Designing a minibinder against a Halobacillus pathogenicity locus protein

How do you grip a surface that mixes charged side chains, exposed backbone and aromatic rings? Polar groups need partners to replace the water they give up, while rings need something to rest against. That is our problem on the Pathogenicity locus protein from Halobacillus.

Here is the target, possibly one domain of it: MVSVKLPLTEQEKLALRHNKVKLKEVHECGAADLAEKLDVTKERAERLISSAYFQQIPGIGPSFARNLTDLGFTKLEQLKEYQGPELLNRLEKFYECQIDPCVEDTLWQITYYARTGDLDKQWYDFTSKRKTYRDKNGYPKDRPKRKG

And here is our starting 70-residue minibinder: MLSLKENVEKILEYVKEEGMKLSTIIEHLEDQDDPESIGHIQGNSNEYPKDDEKLFKEVIKELKEALKNQ

The predicted pose of the binder on its target:
């Protein structure tokens, strides 16, 4: 049912196969055990586990999971303390470029989900609120320049 | 109900109107994996078939071809 994609090296792919660990099972692994099986650092294993974990959430795929793990998030409950615009601003600073608005809509959605447990809202249910917020408040003065 | 071509054209219009990259909307749609996302992107009274996964995948395929031609 859930399709998990991870940015694995060829060596990591072979190691998963050797140890009979399916991609959809990675989120259930212990970090130390997975690190040993893949012959990688614990930190690398934690990143893979967190990415696979976030991809279990409806509406969260490999690209967005990478955005979350790049910001250092490992669990949904960590997102309760944030609002969507705040995370978009952090993400733009991290990547040093502007991030397109539909990504912000998903940040509004997942932080809402973290606070409420409500899966009935999708990214597009937040578009109007995001536009209203940005029309009134804009972006930080030090916003990265648009590239391309 | 819109044809494949009409769906692709509406998404390209949305990308332009929202100031987004075509590559971003493709990644976004693949992440969402939900045909209803296309319906809401179109912003019209006609609903996109929410259960038509074949059409959804064909729309994404055509968007990827359009990206190659940019």
């Amino acid at each position: 049912m859930v399709s998990v994609k991870l940015p694995l090296t060829e060596q990591e792919k072979l190691a998963l196969r050797h140890n009979k660990v399916k991609l959809k099972e990675v989120h259930e692994c212990g970090a130390a055990d997975l690190a040993e099986k893949l012959d990688v650092t614990k930190e690398r294993a934690e990143r893979l586990i967190s990415s696979a974990y976030f991809q279990q959430i409806p509406g969260i795929g490999p690209s967005f999971a990478r955005n979350l793990t790049d910001l250092g998030f490992t669990k949904l409950e960590q997102l309760k303390e944030y609002q969507g615009p705040e995370l978009l601003n952090r993400l733009e600073k991290f990547y040093e470029c502007q991030i397109d608005p539909c990504v912000e809509d998903t940040l509004w959605q997942i932080t809402y989900y973290a606070r409420t447990g409500d899966l009935d809202k999708q990214w597009y249910d937040f578009t109007s609120k995001r536009k209203t917020y940005r029309d009134k408040n804009g972006y930080p003065k030090d916003r990265p320049k648009r590239k391309g | 109900m819109l044809s494949l071509k009409e769906n692709v054209e509406k998404i390209l219009e949305y990308v332009k109107e929202e100031g987004m990259k075509l590559s971003t909307i493709i990644e976004h749609l693949e992440d969402q994996d939900d045909p209803e996302s296309i319906g809401h992107i179109q912003g019209n009274s006609n609903e996109y078939p929410k259960d038509d996964e074949k059409l959804f995948k064909e729309v994404i395929k055509e968007l990827k071809e359009a990206l190659k031609n940019q």

Every structure and outcome here is a computer prediction, and none comes from an assay.

At the start, binder residues M20, K21 and T24 gather around target D100, and binder E18 pairs with target K131. The binder's second helix reaches target backbone between G59 and F64, and its third lies against target W123 and Y124. Each round makes changes to the baseline, the best design so far.

Round 1. The M20L, H40D variant will presumably bind far more weakly than the baseline. Our loop methionine lies against target D100, P101 and C102, and our third-helix histidine against target Y124. The variant cannot be placed reliably. Perhaps a small acid is a poor neighbor for that ring, but either change could be responsible.

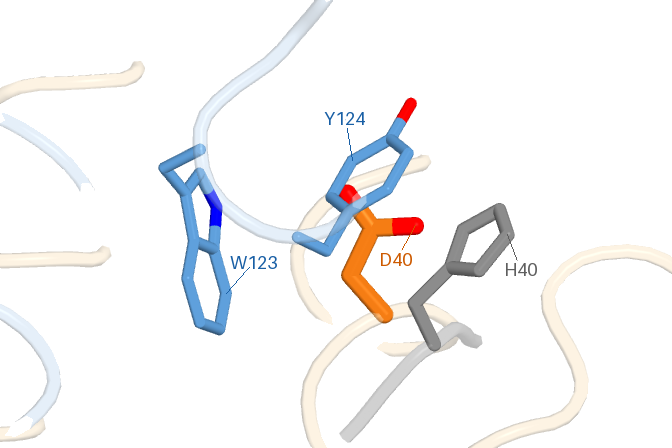
H40D on the earlier pose, with the old side chain gray, the new one orange, and target W123 and Y124 blue. Throughout, dashed lines are the polar contacts of just the one model drawn; the description keeps to bonds found in a majority of the models.

Round 2. When M20L and D31A are applied, binding is expected to weaken. Leucine keeps methionine's partners. In the second helix, alanine gives up aspartate's hydrogen bonds to the backbone of target S63 and F64, settling by G59 and I60 with a backbone bond to G59. Binder K21 also loses its salt bridge to target D100. Those polar losses probably outweigh the gains.

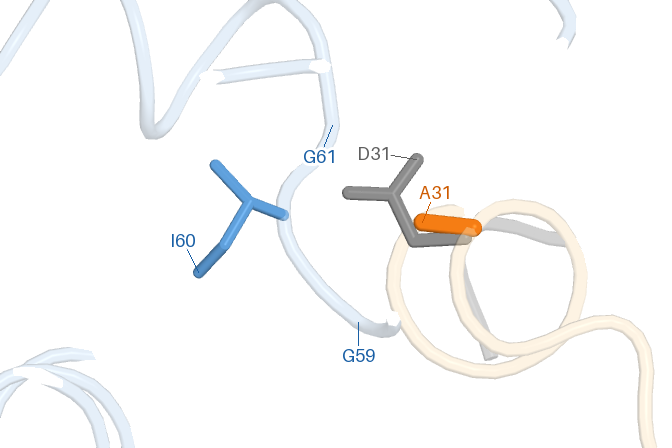
D31A beside target G59, I60 and G61, with the old binder laid onto the new pose.

Round 3. The predicted effect on affinity of Y14E with E18Y is severely detrimental. In our first helix, Y14 only grazes target W123, whereas E18 forms a salt bridge with target K131. No dependable pose emerges, though we can suspect the charge pair, which tyrosine cannot supply.

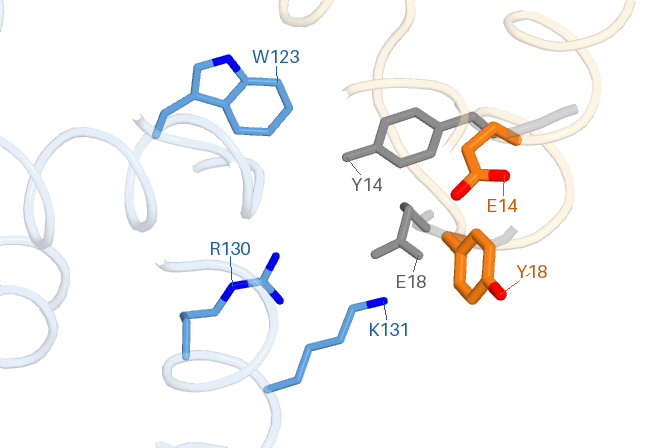
Y14E and E18Y on the earlier pose, near target W123, R130 and K131.

Round 4. With T24R and D31M, we expect much weaker binding. Both original residues make hydrogen bonds from the second helix, threonine to target D100 and aspartate to target backbone. The new arrangement is uncertain; arginine may be too long, and methionine is a poor hydrogen-bond acceptor.

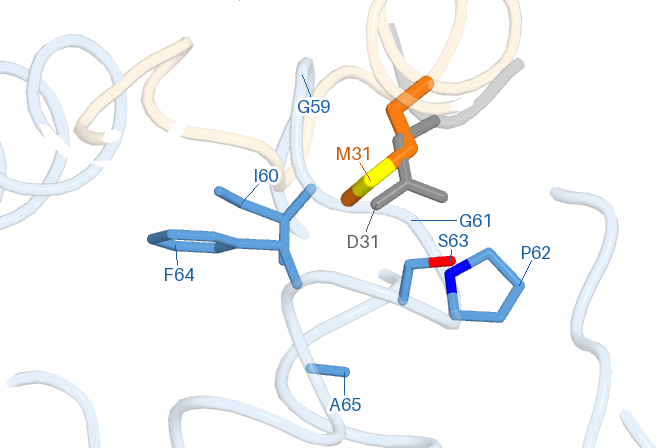
D31M on the earlier pose, along target G59 through A65.

Round 5. Apply E18Q and K21Y, and the modelled grip weakens sharply. These changes neutralize the binder's side of the salt bridges to target K131 and D100. We get no trustworthy pose, but the missing charges are a plausible cause.

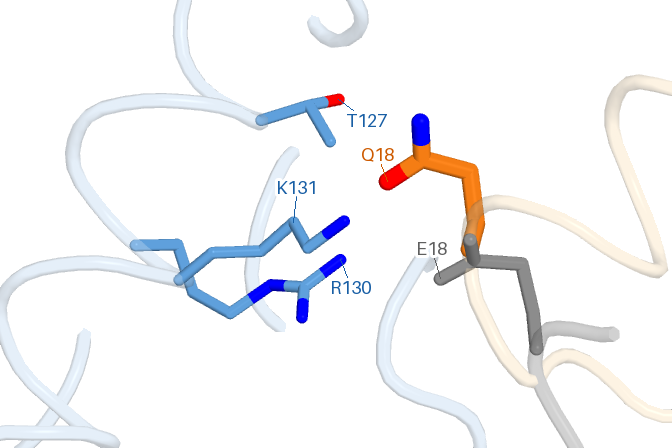
E18Q near target T127, R130 and K131.

Round 6. For D31S with H40W, the expected effect on affinity is very harmful. The variant's contacts are unresolved. Serine may fall short of the target backbone that aspartate bonds to, and tryptophan may crowd target Y124 where histidine fits.

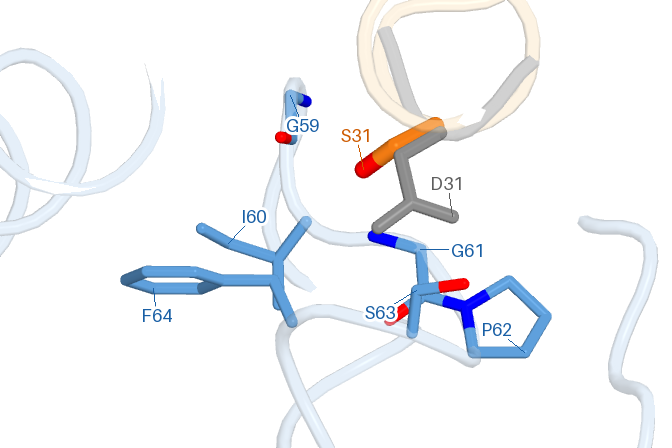
D31S on the earlier pose, along target G59 through F64.

Round 7. The E18M, I41V variant is predicted to bind far less tightly. Valine, in the third helix, still rests on target W123. Methionine loses the bridge to target K131 and merely brushes R146, while binder K21 and T24 lose polar links to target D100. That suggests damage around the charge pairs.

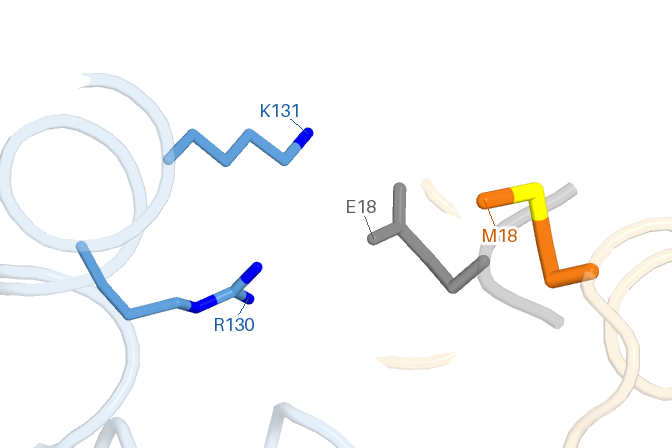
E18M near target R130 and K131.

Round 8. With H28M and Q32S in the second helix, computed binding falls steeply. Methionine still lies against target C102 and W123, but lacks histidine's hydrogen bond to W123. Serine hardly reaches target G59, whose backbone glutamine bonds to. Binder D31 loses its bonds to target backbone too, and new contacts elsewhere apparently cannot compensate.

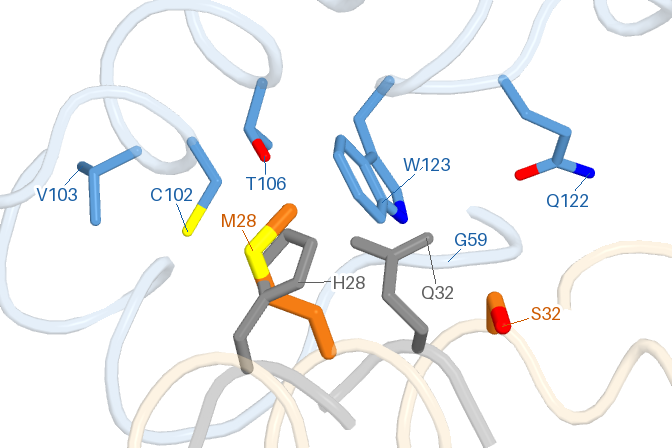
H28M and Q32S among target G59, C102, Q122 and W123.

Round 9. The modelled effect of E18D with K21P is a large loss of affinity. No pose is convincing. Aspartate keeps the charge but may not reach target K131, while proline has neither the charge nor the backbone NH that lysine can offer target D100.

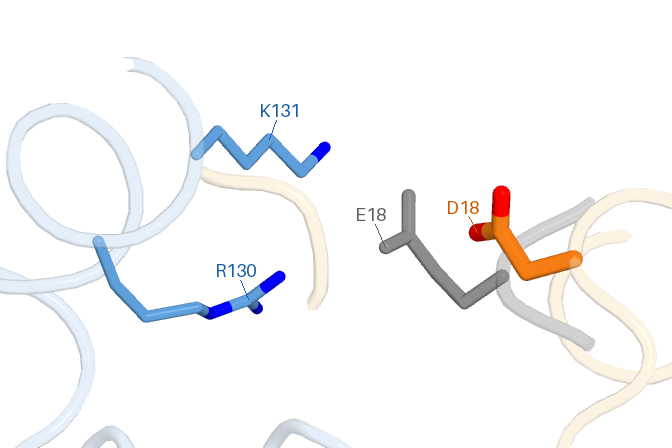
E18D on the earlier pose, near target R130 and K131.

Round 10. For K21S with T24I, the prediction is much weaker binding. Serine keeps the backbone hydrogen bond to target D100 and isoleucine still touches that residue, but lysine's salt bridge and threonine's hydrogen bond are gone, as is the bridge to target K131. Covering an acid seems no substitute for pairing with it.

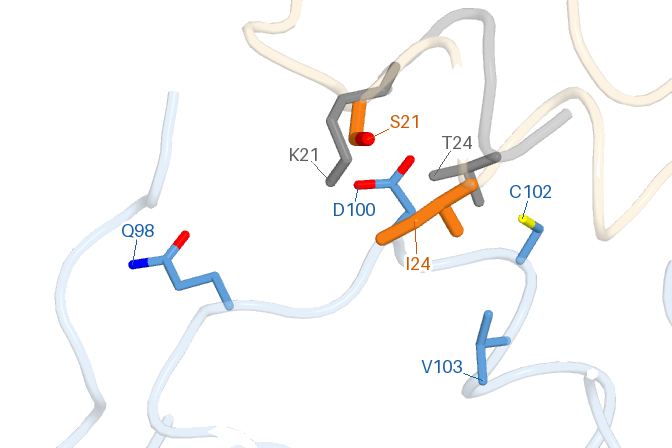
K21S and T24I around target Q98, D100 and C102.

Round 11. When T24S and H28Y go in, predicted binding drops greatly. Serine scarcely meets target D100. Tyrosine leaves target W123 and hydrogen-bonds to T106 and the C102 backbone. The binder shifts, perhaps to accommodate the larger ring, and its E18 salt bridge and K21 backbone bond break.

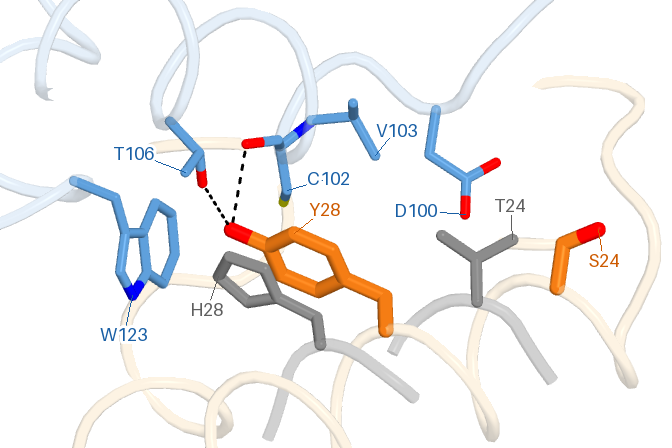
T24S and H28Y among target D100, C102, T106 and W123.

Round 12. The expected effect on affinity of M20I with Q32N is beneficial. Branched isoleucine keeps the loop against target D100, P101 and C102. The shorter asparagine stays on target W123 and moves its hydrogen bond from G59 to Q122. Binder E27 now bonds to target S63, and binder D31 to target G61, although hydrogen bonds from binder H28 and E36 disappear. The second helix may sit better, but we cannot credit either change alone. Both enter the baseline.

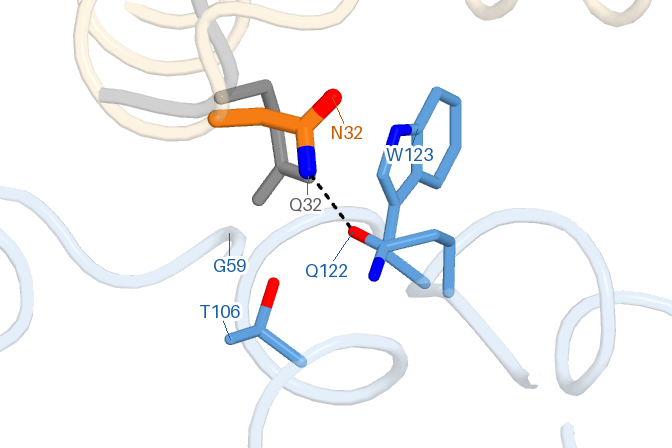
Q32N among target G59, T106, Q122 and W123.

Round 13. The D31E, E36K variant is predicted to bind more strongly than this new baseline. Glutamate keeps hydrogen bonds to target S63 and adds contact with P62, giving up bonds to G61 and F64. In the third helix, lysine lies against target Y124, which its predecessor only skims. Binder H40 gains target W123 and T127, while binder I41 leaves W123. Better overall packing may explain the gain, and we carry both changes forward.

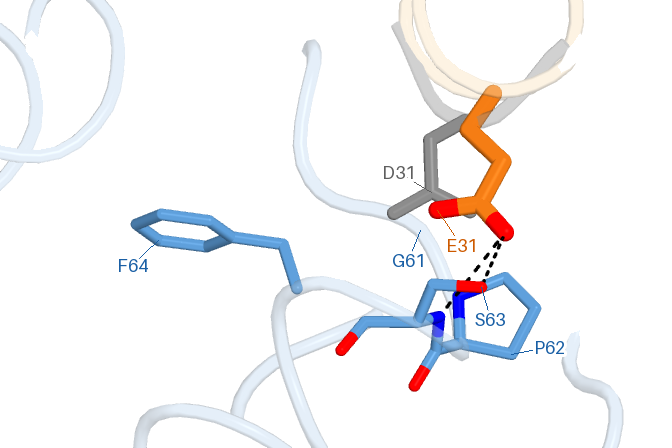
D31E beside target G61, P62, S63 and F64.

Round 14. Apply I20E and T24V, and binding is expected to weaken drastically. The variant has no reliable placement. Glutamate would put like charge beside target D100, and valine lacks the hydroxyl that bonds to it, so both are plausible liabilities.

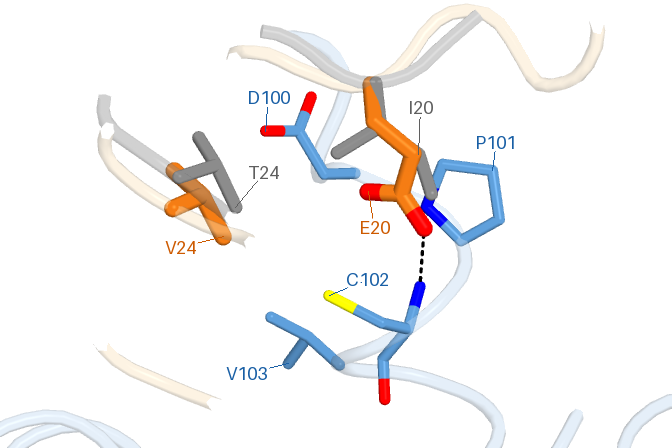
I20E and T24V near target D100 through V103.

Round 15. For H28N with N32L, the computed effect on affinity is strongly detrimental. Both original residues touch target W123, and the new contacts are unknown. Asparagine may cover less than histidine's ring, and leucine cannot make the side-chain bond to target Q122.

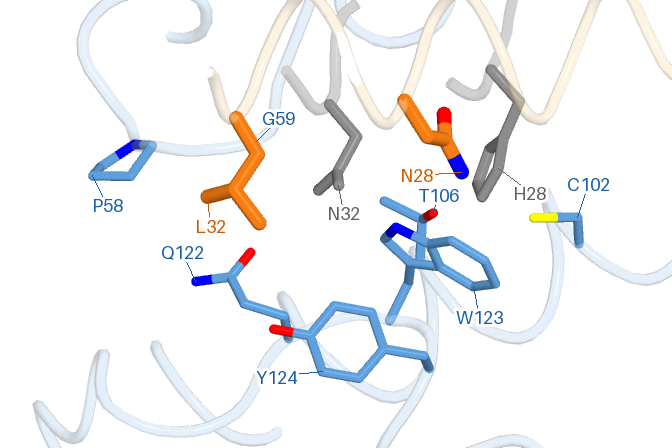
H28N and N32L among target G59, C102, Q122 and W123.

Round 16. With G19H and S37V, we expect far weaker binding. Our loop position 19 stays marginal to target D100 and P101. Valine, in the third helix, trades serine's hydrogen bond to target W123 for contact with Y124, and binder I20 and E31 lose contacts too. The missing hydroxyl may matter, as may glycine's flexibility.

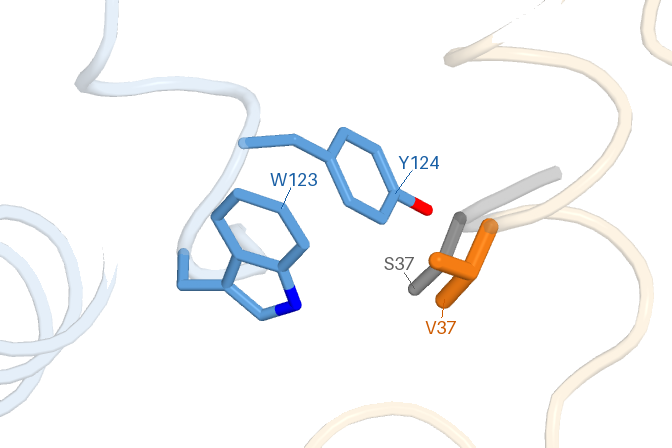
S37V beside target W123 and Y124.

Round 17. When K21N and D34I are applied, modelled binding weakens greatly. Asparagine still hydrogen-bonds to target D100 but cannot form a salt bridge. Isoleucine, in the loop before our third helix, loses aspartate's hydrogen bond to target Y124 and finds no lasting partner. Either polar loss could explain the result, and the baseline stands.

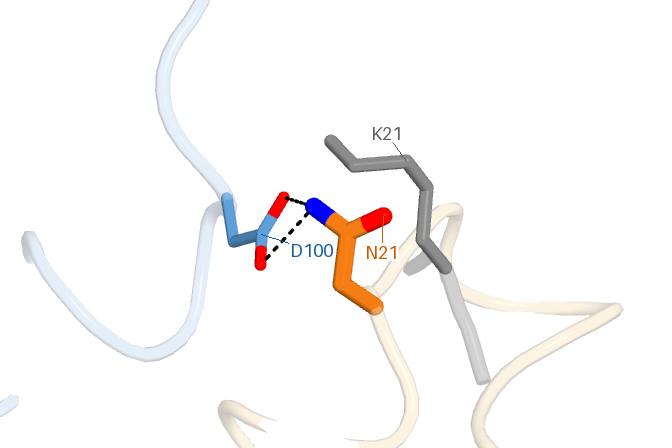
K21N beside target D100.

Our best design is therefore the one from round 13, carrying M20I, D31E, Q32N and E36K. It is predicted to bind far better than the start, with a confidently modelled interface.

Here is its sequence: MLSLKENVEKILEYVKEEGIKLSTIIEHLEENDDPKSIGHIQGNSNEYPKDDEKLFKEVIKELKEALKNQ

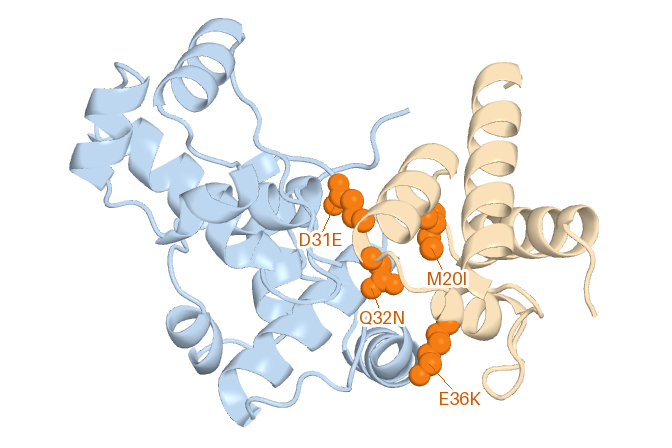
The final complex, with the target pale blue, the binder pale orange and the changed side chains as orange spheres.

So what does this target want? The predictions favor complementary charges: binder E18 for target K131, and binder K21 for target D100. Around that acid they favor a hydroxyl from binder T24, with hydrophobic I20 lying along target D100 to C102. Target S63 suits hydrogen-bond acceptors, here binder E27 and E31.

At target W123 and Y124, the predictions favor side chains that combine packing with polarity. Binder H28, N32 and S37 surround the tryptophan, with N32 also bonding to target Q122. Binder D34 and K36 meet the tyrosine, and H40 spans both rings and target T127.

They disfavor neutralizing the charge pairs, putting an acid beside target D100, and trading hydrogen-bonding side chains for purely hydrophobic ones. Because every change is tested alongside another, each preference for a single position remains an inference.